Changing a nanobody one step at a time against a rhodanese domain-containing protein

The target is a rhodanese domain-containing protein from Archaea, and the sequence shown may be only one domain of it. The binder is a nanobody. Residues in each are numbered sequentially along the chain as shown, not by an antibody scheme.

Target sequence: MIKHWRATLKLLSSLGKSEEFEWSEITVDELFERVNSDQPPLLIDVRSPKEFNEGYGHLPNARSIPVLKIESHLEDLESFKEKEIVTMCPGGGLSLVAVDILEKAGFKDVKSLKGGTDLWHQSGYPTTIPNMDEGE

Starting nanobody, the first reference: QVKLQQSGGGLVQPGGSLRLSCAASESLFGITVTGWYRQAPGNQRELVATIISEDLKDYADSVKGRFTISRDNAKNTVYLQMNNLEPGDTAVYYCNLKDYTRKRLVSDYWGQGTQVTVSS

Computed backbone of the complex, before any changes:
Amino acid sequence: MIKHWRATLKLLSSLGKSEEFEWSEITVDELFERVNSDQPPLLIDVRSPKEFNEGYGHLPNARSIPVLKIESHLEDLESFKEKEIVTMCPGGGLSLVAVDILEKAGFKDVKSLKGGTDLWHQSGYPTTIPNMDEGE
Amino acid sequence: QVKLQQSGGGLVQPGGSLRLSCAASESLFGITVTGWYRQAPGNQRELVATIISEDLKDYADSVKGRFTISRDNAKNTVYLQMNNLEPGDTAVYYCNLKDYTRKRLVSDYWGQGTQVTVSS
């Protein structure tokens, strides 16, 4: 019974799917575990610099690379082609554009944060704002 | 299937202006990334400008301050306003549309190309 069910599920999962465009996502709970690991992922926040620096801020250690500037930063990211990368935007939709760009450029392990930075913040996970002290 | 029809272009003197148009055959919804690329003879195709929304645009350094990308959702059309044109802007210009309306599929469409020639 179990063996027949697995074969049936594998067959059904291969039907009606596009093999070229399976999106990889990571949940906020999974990412929280990953950022606290021995080898945390590279975090790419694809929002505008204004969104990155204002409001609730951004995930600690995230890099600010707006989605439309990712292609111009590919050389800077070369050393991360084999590393775990997580892209994020407010709701998790726009960061899929970033996944597409990076995958086509040869990056091997790119995931989008499901629910985005909004869900991360709403879940009570830490964010940071650049220093707003004195004259900022 | 989305089809992209380009218009505009032509011959202009240095310092002149042109407006390129890229009309999509269907309404745009979801996350749609539209870009203008250009290719001069013997060169690689390069991204010139890109737009996701009126609040989310970017430009190549070589055209910043001279080119403006915009979108008219009612006409399903993206424009490239090119001001203060230089001979180095001479190229075939292509519009590209990527449609991210479903997580499992990215559809990629190209316009037919429009010649822009800047000559004194």

Structures and outcomes alike are computed by a prediction model, and none has been checked by experiment.

What happens if Ile52, in the nanobody's CDR2, becomes methionine (I52M)? Predicted binding is weaker, so the starting design remains the reference. In the reference, Ile52 packs against the target's Leu68 and Leu94, two greasy side chains. With Met52 the model no longer settles on a confident placement, so there are no new contacts to compare. Methionine is also hydrophobic, but longer and more flexible, and it may fill this spot less well than the compact, branched isoleucine.

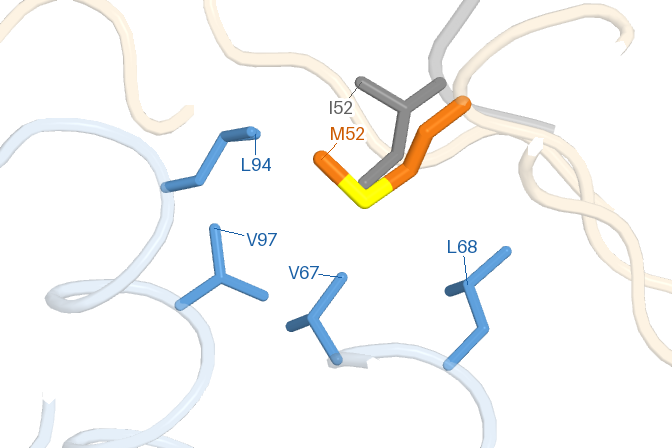
I52M, with the old side chain in gray, the new one in orange and the target's Val67, Leu68, Leu94 and Val97 in blue. In every panel, a dashed line is a polar contact in that particular model; the text counts only contacts that most of the models share.

Would a large aromatic ring at the same place, I52W, make more of those two leucines? This replacement is predicted to weaken binding by a wide margin, and the reference stays as it is. Again the modelled complex has no placement to trust, and the packing of Ile52 on the target's Leu68 and Leu94 has nothing dependable in its place. Tryptophan is much bulkier than isoleucine, so a likely reason is that the space here is too small for it.

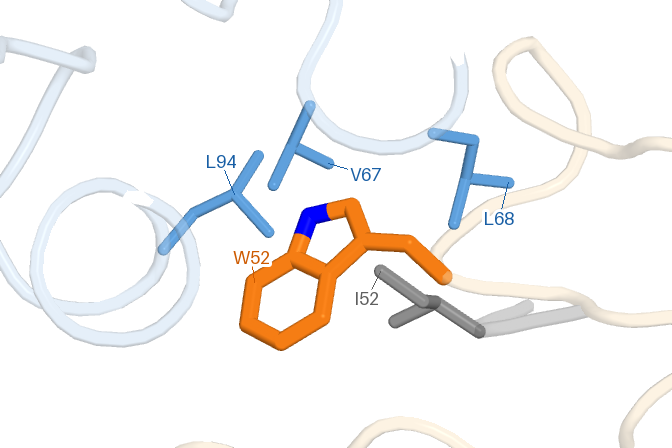
I52W, shown with the target's Val67, Leu68 and Leu94.

Now take two small trims together, T50S/Y100F: Thr50 in CDR2 loses a methyl group, and Tyr100 in CDR3 loses its hydroxyl. How does the pair fare? Predicted binding is weaker, and neither replacement is kept. In the reference, Thr50 packs on the target's Leu68, while Tyr100 packs on Trp23, Val97 and Asp100 and also hydrogen-bonds to Asp100. The variant gives no reliable pose. Phenylalanine keeps the ring but cannot make a side-chain hydrogen bond, which may be part of the cost, though the pair does not show which change matters more.

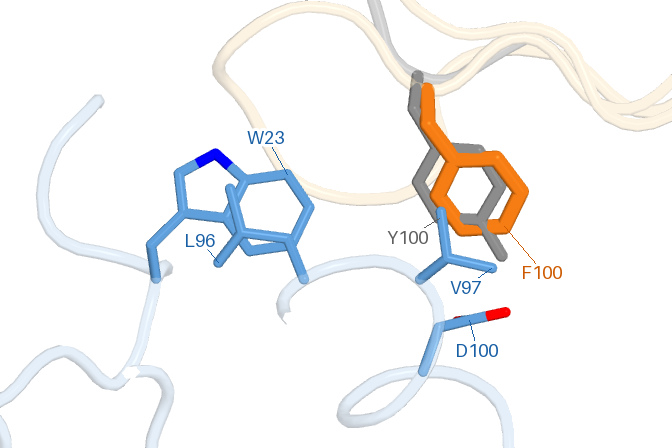
Y100F, shown with the target's Trp23, Leu96, Val97 and Asp100.

Suppose Thr50 becomes proline while Val106, in CDR3, becomes leucine: T50P/V106L. Is that a gain or a loss? Close to neither: predicted binding is about the same, and the reference does not change. Pro50 still packs on the target's Leu68, as Thr50 does. Val106 packs on the target's Trp23, whereas Leu106 has no steady contact. Proline's own nonpolar surface probably suffices for Leu68, but the contacts do not explain why losing the touch on Trp23 costs so little.

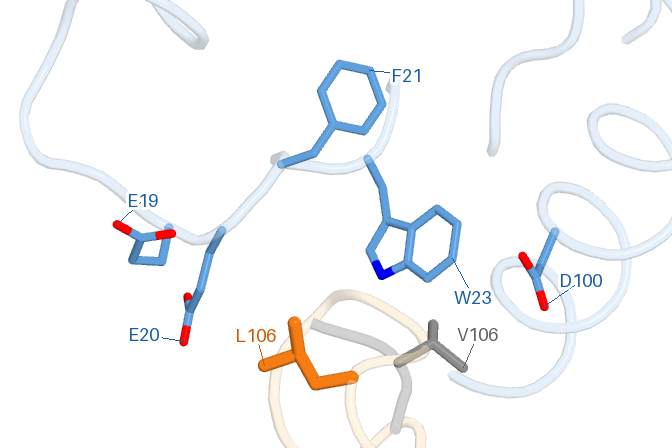
V106L, shown with the target's Glu19, Glu20, Phe21, Trp23 and Asp100.

The next variant is I31V/L105R. It shortens a CDR1 side chain slightly and puts a positive charge in CDR3 where a leucine stood. What does it do? Predicted binding is stronger, so Val31 and Arg105 are carried forward in a new reference. Val31 packs on the target's Gly93 and Leu94 just as Ile31 did. Leu105 had no steady contact, but Arg105 packs on the target's Phe21 and forms a salt bridge with Glu103. Nearby, the nanobody's Arg102 gains a salt bridge with the target's Glu25, and the backbone of Arg104 hydrogen-bonds to Trp23. Arginine's charge suits this acidic edge, a plausible reason for the gain, although the two replacements are not tested apart.

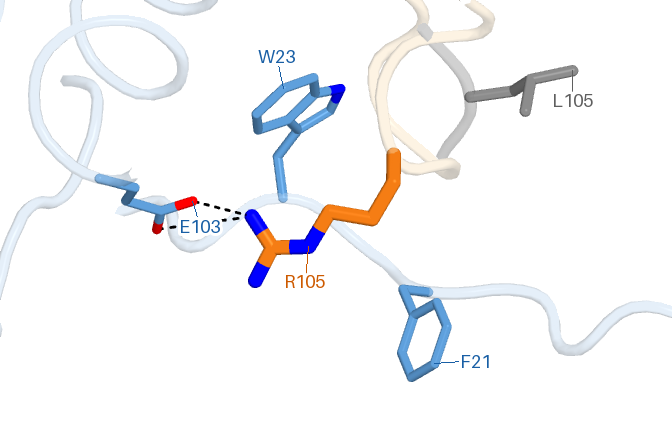
L105R, shown with the target's Phe21, Trp23 and Glu103.

Can bigger aromatic side chains cover more of the hydrophobic patch? Consider V33W/T50Y, with one replacement in CDR1 and one in CDR2. Predicted binding is far weaker, and both are dropped. On paper each new residue touches more: Trp33 packs on the target's Leu94 as well as Val97, and Tyr50 packs on Val67, Leu68 and Leu94, where Thr50 reached only Leu68. But the whole pose shifts. Val31 loses Gly93, Ile52 loses Leu68 and Leu56 loses Leu94. The added bulk probably pushes the nanobody out of its earlier fit, though the pair cannot say which residue does more of the pushing.

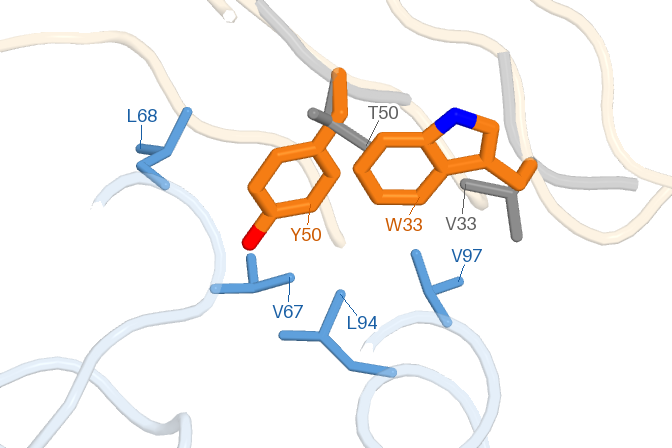
V33W and T50Y, with the old binder laid onto the new pose, beside the target's Val67, Leu68, Leu94 and Val97.

What if Leu56, in CDR2, becomes methionine (L56M)? This replacement is predicted to strengthen binding, and Met56 joins the reference. It is a single change, so the gain is its own. The contacts, however, hardly account for it: Met56 packs on the target's Leu68 and Leu94 exactly as Leu56 did, while Arg104 loses its backbone hydrogen bond to Trp23 and Arg105 its salt bridge with Glu103. Methionine's flexibility may let it settle better between the two leucines, but that is a guess.

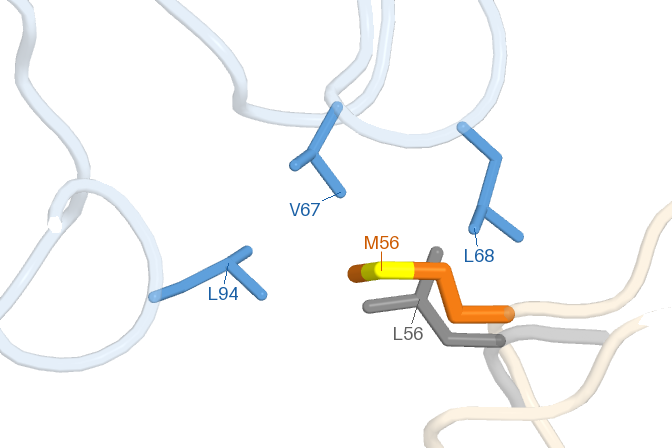
L56M, shown with the target's Val67, Leu68 and Leu94.

Lys98, at the start of CDR3, has no steady contact with the target. Does exchanging it for the other long, positive side chain, K98R, change anything? It does: predicted binding is far weaker, and Lys98 stays in the reference. Yet Arg98 forms a salt bridge with the target's Asp100, which ought to help, while sitting near the like-charged Lys104. Elsewhere, Met56 and Asp58 lose their packing on Leu68. The contacts at position 98 do not explain so large a drop; the lost packing in CDR2 may contribute.

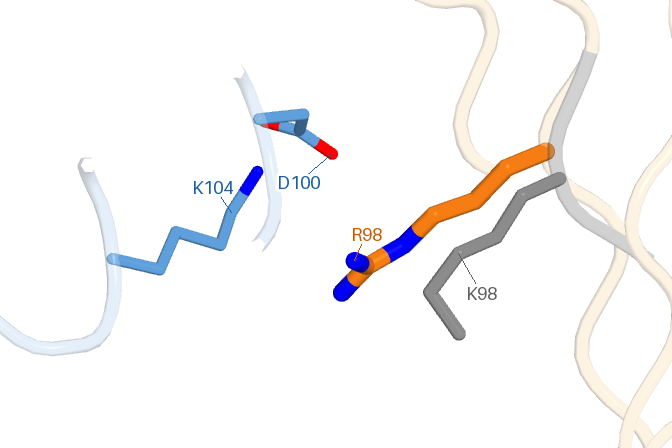
K98R, shown with the target's Asp100 and Lys104.

Next comes a trio, D58E/R104L/R105F, which lengthens an acid in CDR2 and swaps two CDR3 arginines for hydrophobic residues. Better or worse? Predicted binding is much weaker, and the reference holds. Glu58 keeps everything Asp58 had, packing on the target's Leu68 and Lys69 and pairing with Lys69's charge. Leu104 packs on Phe21, which Arg104 only grazed, but Phe105 leaves Phe21 for Leu11. The pose shifts, and Arg102 loses its salt bridge with Glu25. Trading two positive charges for greasy side chains probably suits this acidic edge poorly, though the three changes are not separated.

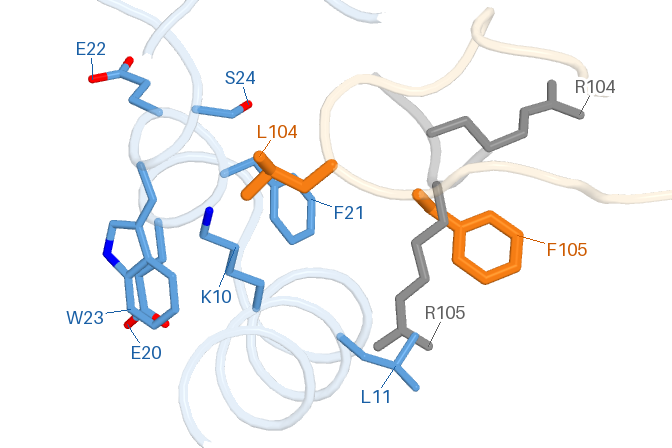
R104L and R105F, with the old binder laid onto the new pose, beside the target's Lys10, Leu11, Glu20, Phe21, Glu22, Trp23 and Ser24.

How about K57T/V106P, which shortens a CDR2 lysine and places a proline in CDR3? The pair is predicted to weaken binding, so it is not adopted. Thr57, like Lys57, only brushes the target's Leu68. Pro106 still packs on Trp23 but gives up Val106's contact with Asp100. Around it the loop rearranges: Arg105 packs on Trp23 and pairs with Glu103, while Arg102 loses its salt bridge with Glu25 and Thr101 its backbone hydrogen bond to Trp23. With gains and losses mixed like this, the contacts do not settle the cause.

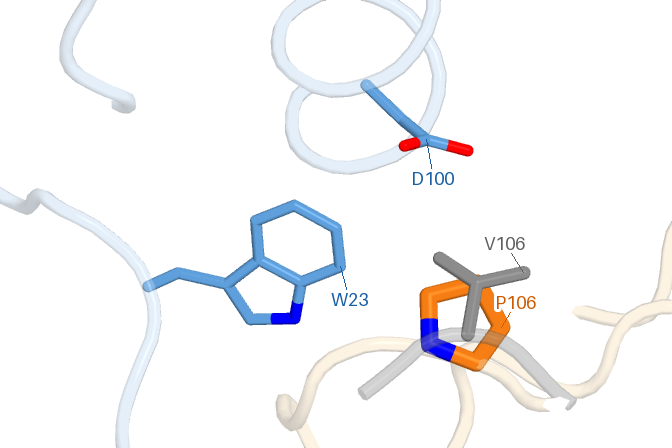
V106P, shown with the target's Trp23 and Asp100.

Another trio, T50N/I52L/R104E, makes two modest CDR2 changes and reverses a charge in CDR3. What becomes of the interface? Predicted binding falls a long way, and none of the three is kept. Asn50 still packs on the target's Leu68, but Leu52 holds only Leu94, where Ile52 touched Leu68 too. Glu104 merely skims Phe21. Met56 picks up the target's Arg47 and Val67, while Tyr100 and Val106 both stop packing on Trp23. Losing that aromatic contact may be a large part of the cost, but no single replacement can be blamed.

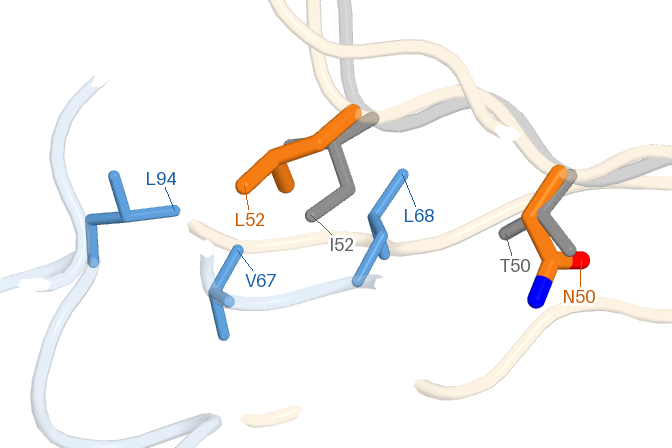
T50N and I52L, shown with the target's Val67, Leu68 and Leu94.

K98R and V106P now return together, joined by a new neighbor: K98R/D99N/V106P. Does the company matter? Predicted binding is far stronger, and Arg98, Asn99 and Pro106 all enter the reference. The contacts look familiar. Arg98 pairs with the target's Asp100 and lies near Lys104, Pro106 packs on Trp23 but not Asp100, and residue 99 has no steady contact before or after. K98R alone was predicted to hurt, as was V106P beside K57T, so the gain belongs to the combination. D99N removes a negative charge from a loop that faces the acidic Asp100, which may help, but it is not tested alone.

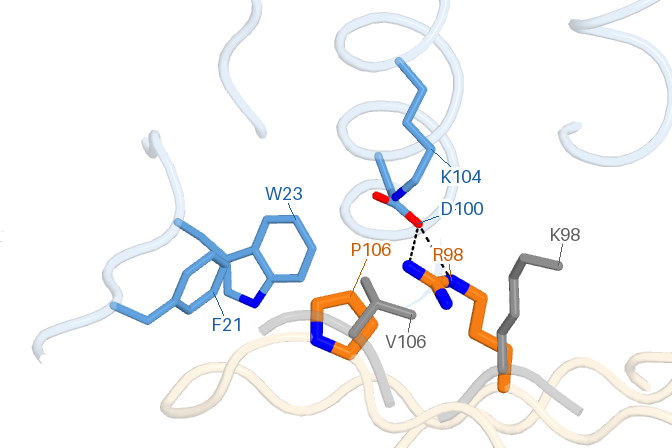
K98R and V106P, shown with the target's Phe21, Trp23, Asp100 and Lys104.

What if some of the accumulated changes are undone? V31I/R98K/R105G restores isoleucine in CDR1 and lysine at 98, and strips position 105 to glycine. Predicted binding is weaker, and the reference stands. Ile31 packs on the target's Gly93 and Leu94 just as Val31 does. Lys98 loses the salt bridge with Asp100, and Gly105 only grazes Phe21 and Trp23, where Arg105 packed on Phe21. Glycine has no side chain to cover that ring, a likely contributor, though the trio leaves the shares unknown.

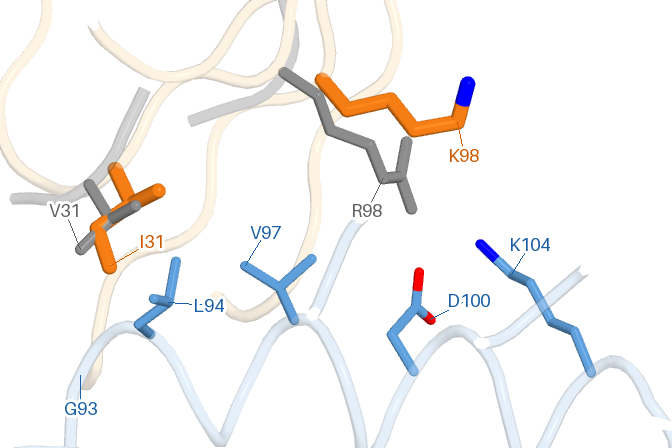
V31I and R98K, shown with the target's Gly93, Leu94, Val97, Asp100 and Lys104.

Phe29, in CDR1, has no steady contact with the target. Does replacing it with a small polar residue, F29S, matter? Hardly: predicted binding is about the same, and Phe29 stays. Ser29 has no steady contact either. The simplest reading is that this side chain lies outside the interface, so its chemistry has little to act on.

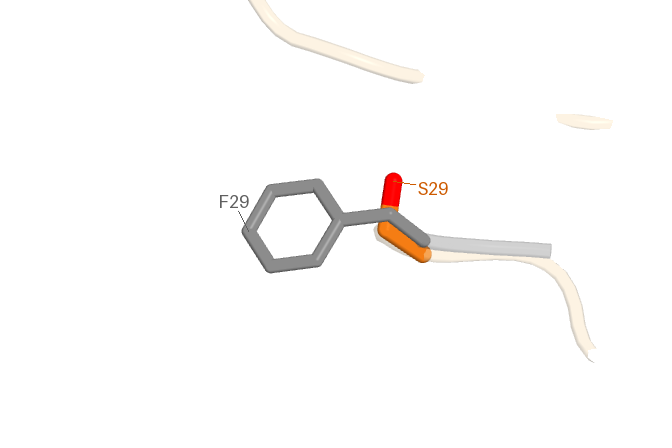
F29S, where no target residue is close enough to be drawn.

Is the arginine at 98 needed in the present reference? R98K/D108E tests it alongside a longer acid late in CDR3. Predicted binding is practically unchanged, and the reference is kept. Lys98 has no steady contact, so the salt bridge with the target's Asp100 disappears, and Tyr100 stops packing on Leu96. Residue 108 touches nothing steadily in either form. Arg98 also sits near the positive Lys104, which may offset what its salt bridge earns, unless D108E is quietly compensating.

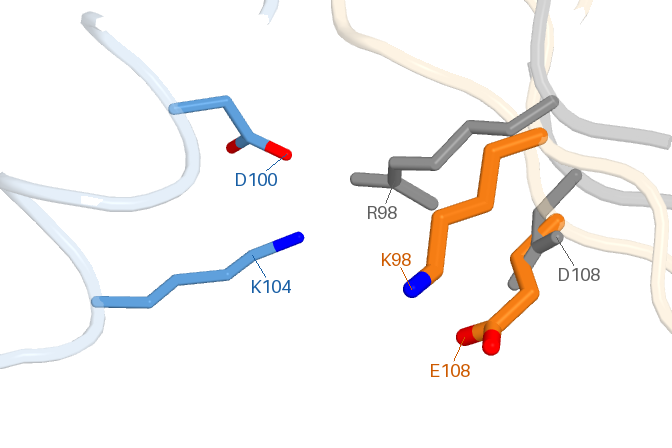
R98K and D108E, shown with the target's Asp100 and Lys104.

Now T50P/R102K: proline again at 50, and a lysine in place of Arg102 in CDR3. Does the interface tolerate both? It appears to, since predicted binding is roughly level, and the reference does not move. Pro50 keeps Thr50's packing on the target's Leu68. Arg102 pairs with Glu25 and packs on Lys114 despite their like charges; Lys102 gives that up, and its side chain hydrogen-bonds to the backbone of Gly91 instead. One polar contact replacing another may explain the near balance.

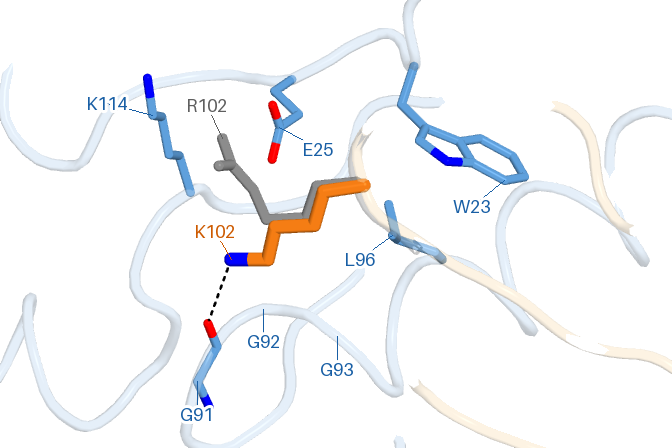
R102K, shown with the target's Trp23, Glu25, Gly91, Gly92, Gly93, Leu96 and Lys114.

What if three contact residues change at once, as in D58S/Y100R/R102G? Predicted binding is far weaker, and all three are rejected. In the reference, Asp58 pairs with the target's Lys69, Arg102 pairs with Glu25, and Tyr100 packs on Trp23, Leu96, Val97 and Asp100 while hydrogen-bonding to Asp100. The variant has no dependable pose. Neither serine nor glycine can form a salt bridge, so losing two at once may help explain the fall, though the share due to Tyr100 is unknown.

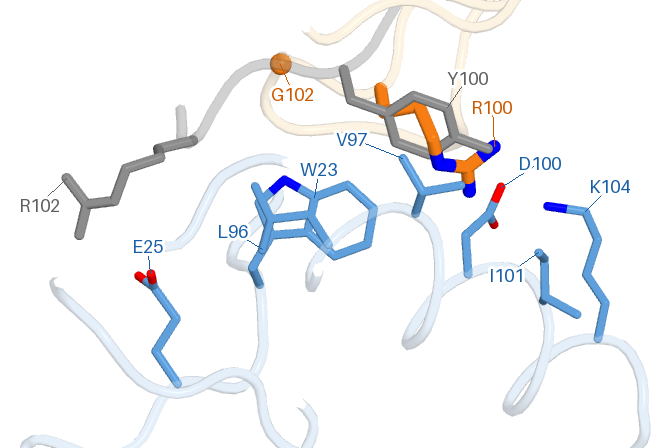
Y100R and R102G, with the variant laid onto the earlier design's pose, beside the target's Trp23, Glu25, Leu96, Val97, Asp100, Ile101 and Lys104.

The best design overall is therefore the reference set by K98R/D99N/V106P, which also carries I31V, L105R and L56M. Its predicted binding is far stronger than that of the starting nanobody.

Final nanobody: QVKLQQSGGGLVQPGGSLRLSCAASESLFGVTVTGWYRQAPGNQRELVATIISEDMKDYADSVKGRFTISRDNAKNTVYLQMNNLEPGDTAVYYCNLRNYTRKRRPSDYWGQGTQVTVSS

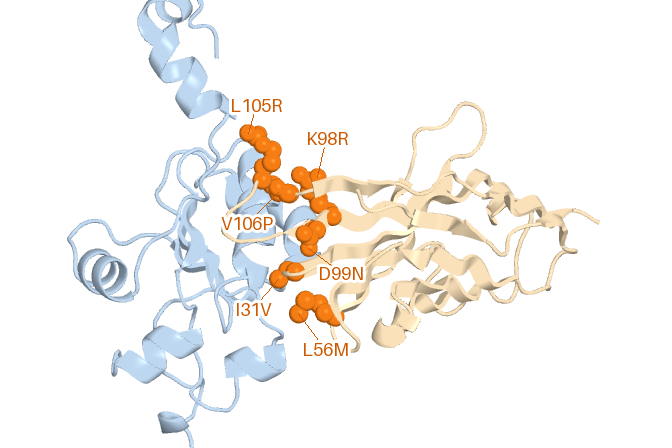
The whole final complex, with the target in pale blue, the binder in pale orange and the side chains that differ from the start as orange spheres.

What does this target want from a binder? The predictions favor a snug hydrophobic CDR2 over the target's Leu68 and Leu94. Isoleucine at 52 is the clearest preference, since methionine and tryptophan each do worse alone. Methionine is favored over leucine at 56. Position 50 accepts threonine, and proline in two pairs; tyrosine there, tried only with tryptophan at 33, accompanies a large loss, so bulk in this region is best avoided. An acid at 58 can pair with the target's Lys69, and serine appears only in a failed trio.

In CDR3, Tyr100 combines ring packing with a hydrogen bond to the target's Asp100, and both variants that replace it do worse, always with other changes. Positive side chains suit the edge near the target's Glu25 and Glu103: arginine or lysine at 102, and arginine at 105, where phenylalanine and glycine appear only in losing trios. Positions 98, 99 and 106 are best judged together, because arginine at 98 and proline at 106 change their apparent value with their surroundings. Contacts alone are not a sufficient guide: a new salt bridge can accompany a worse prediction, and a better one can arrive with hardly any new contact.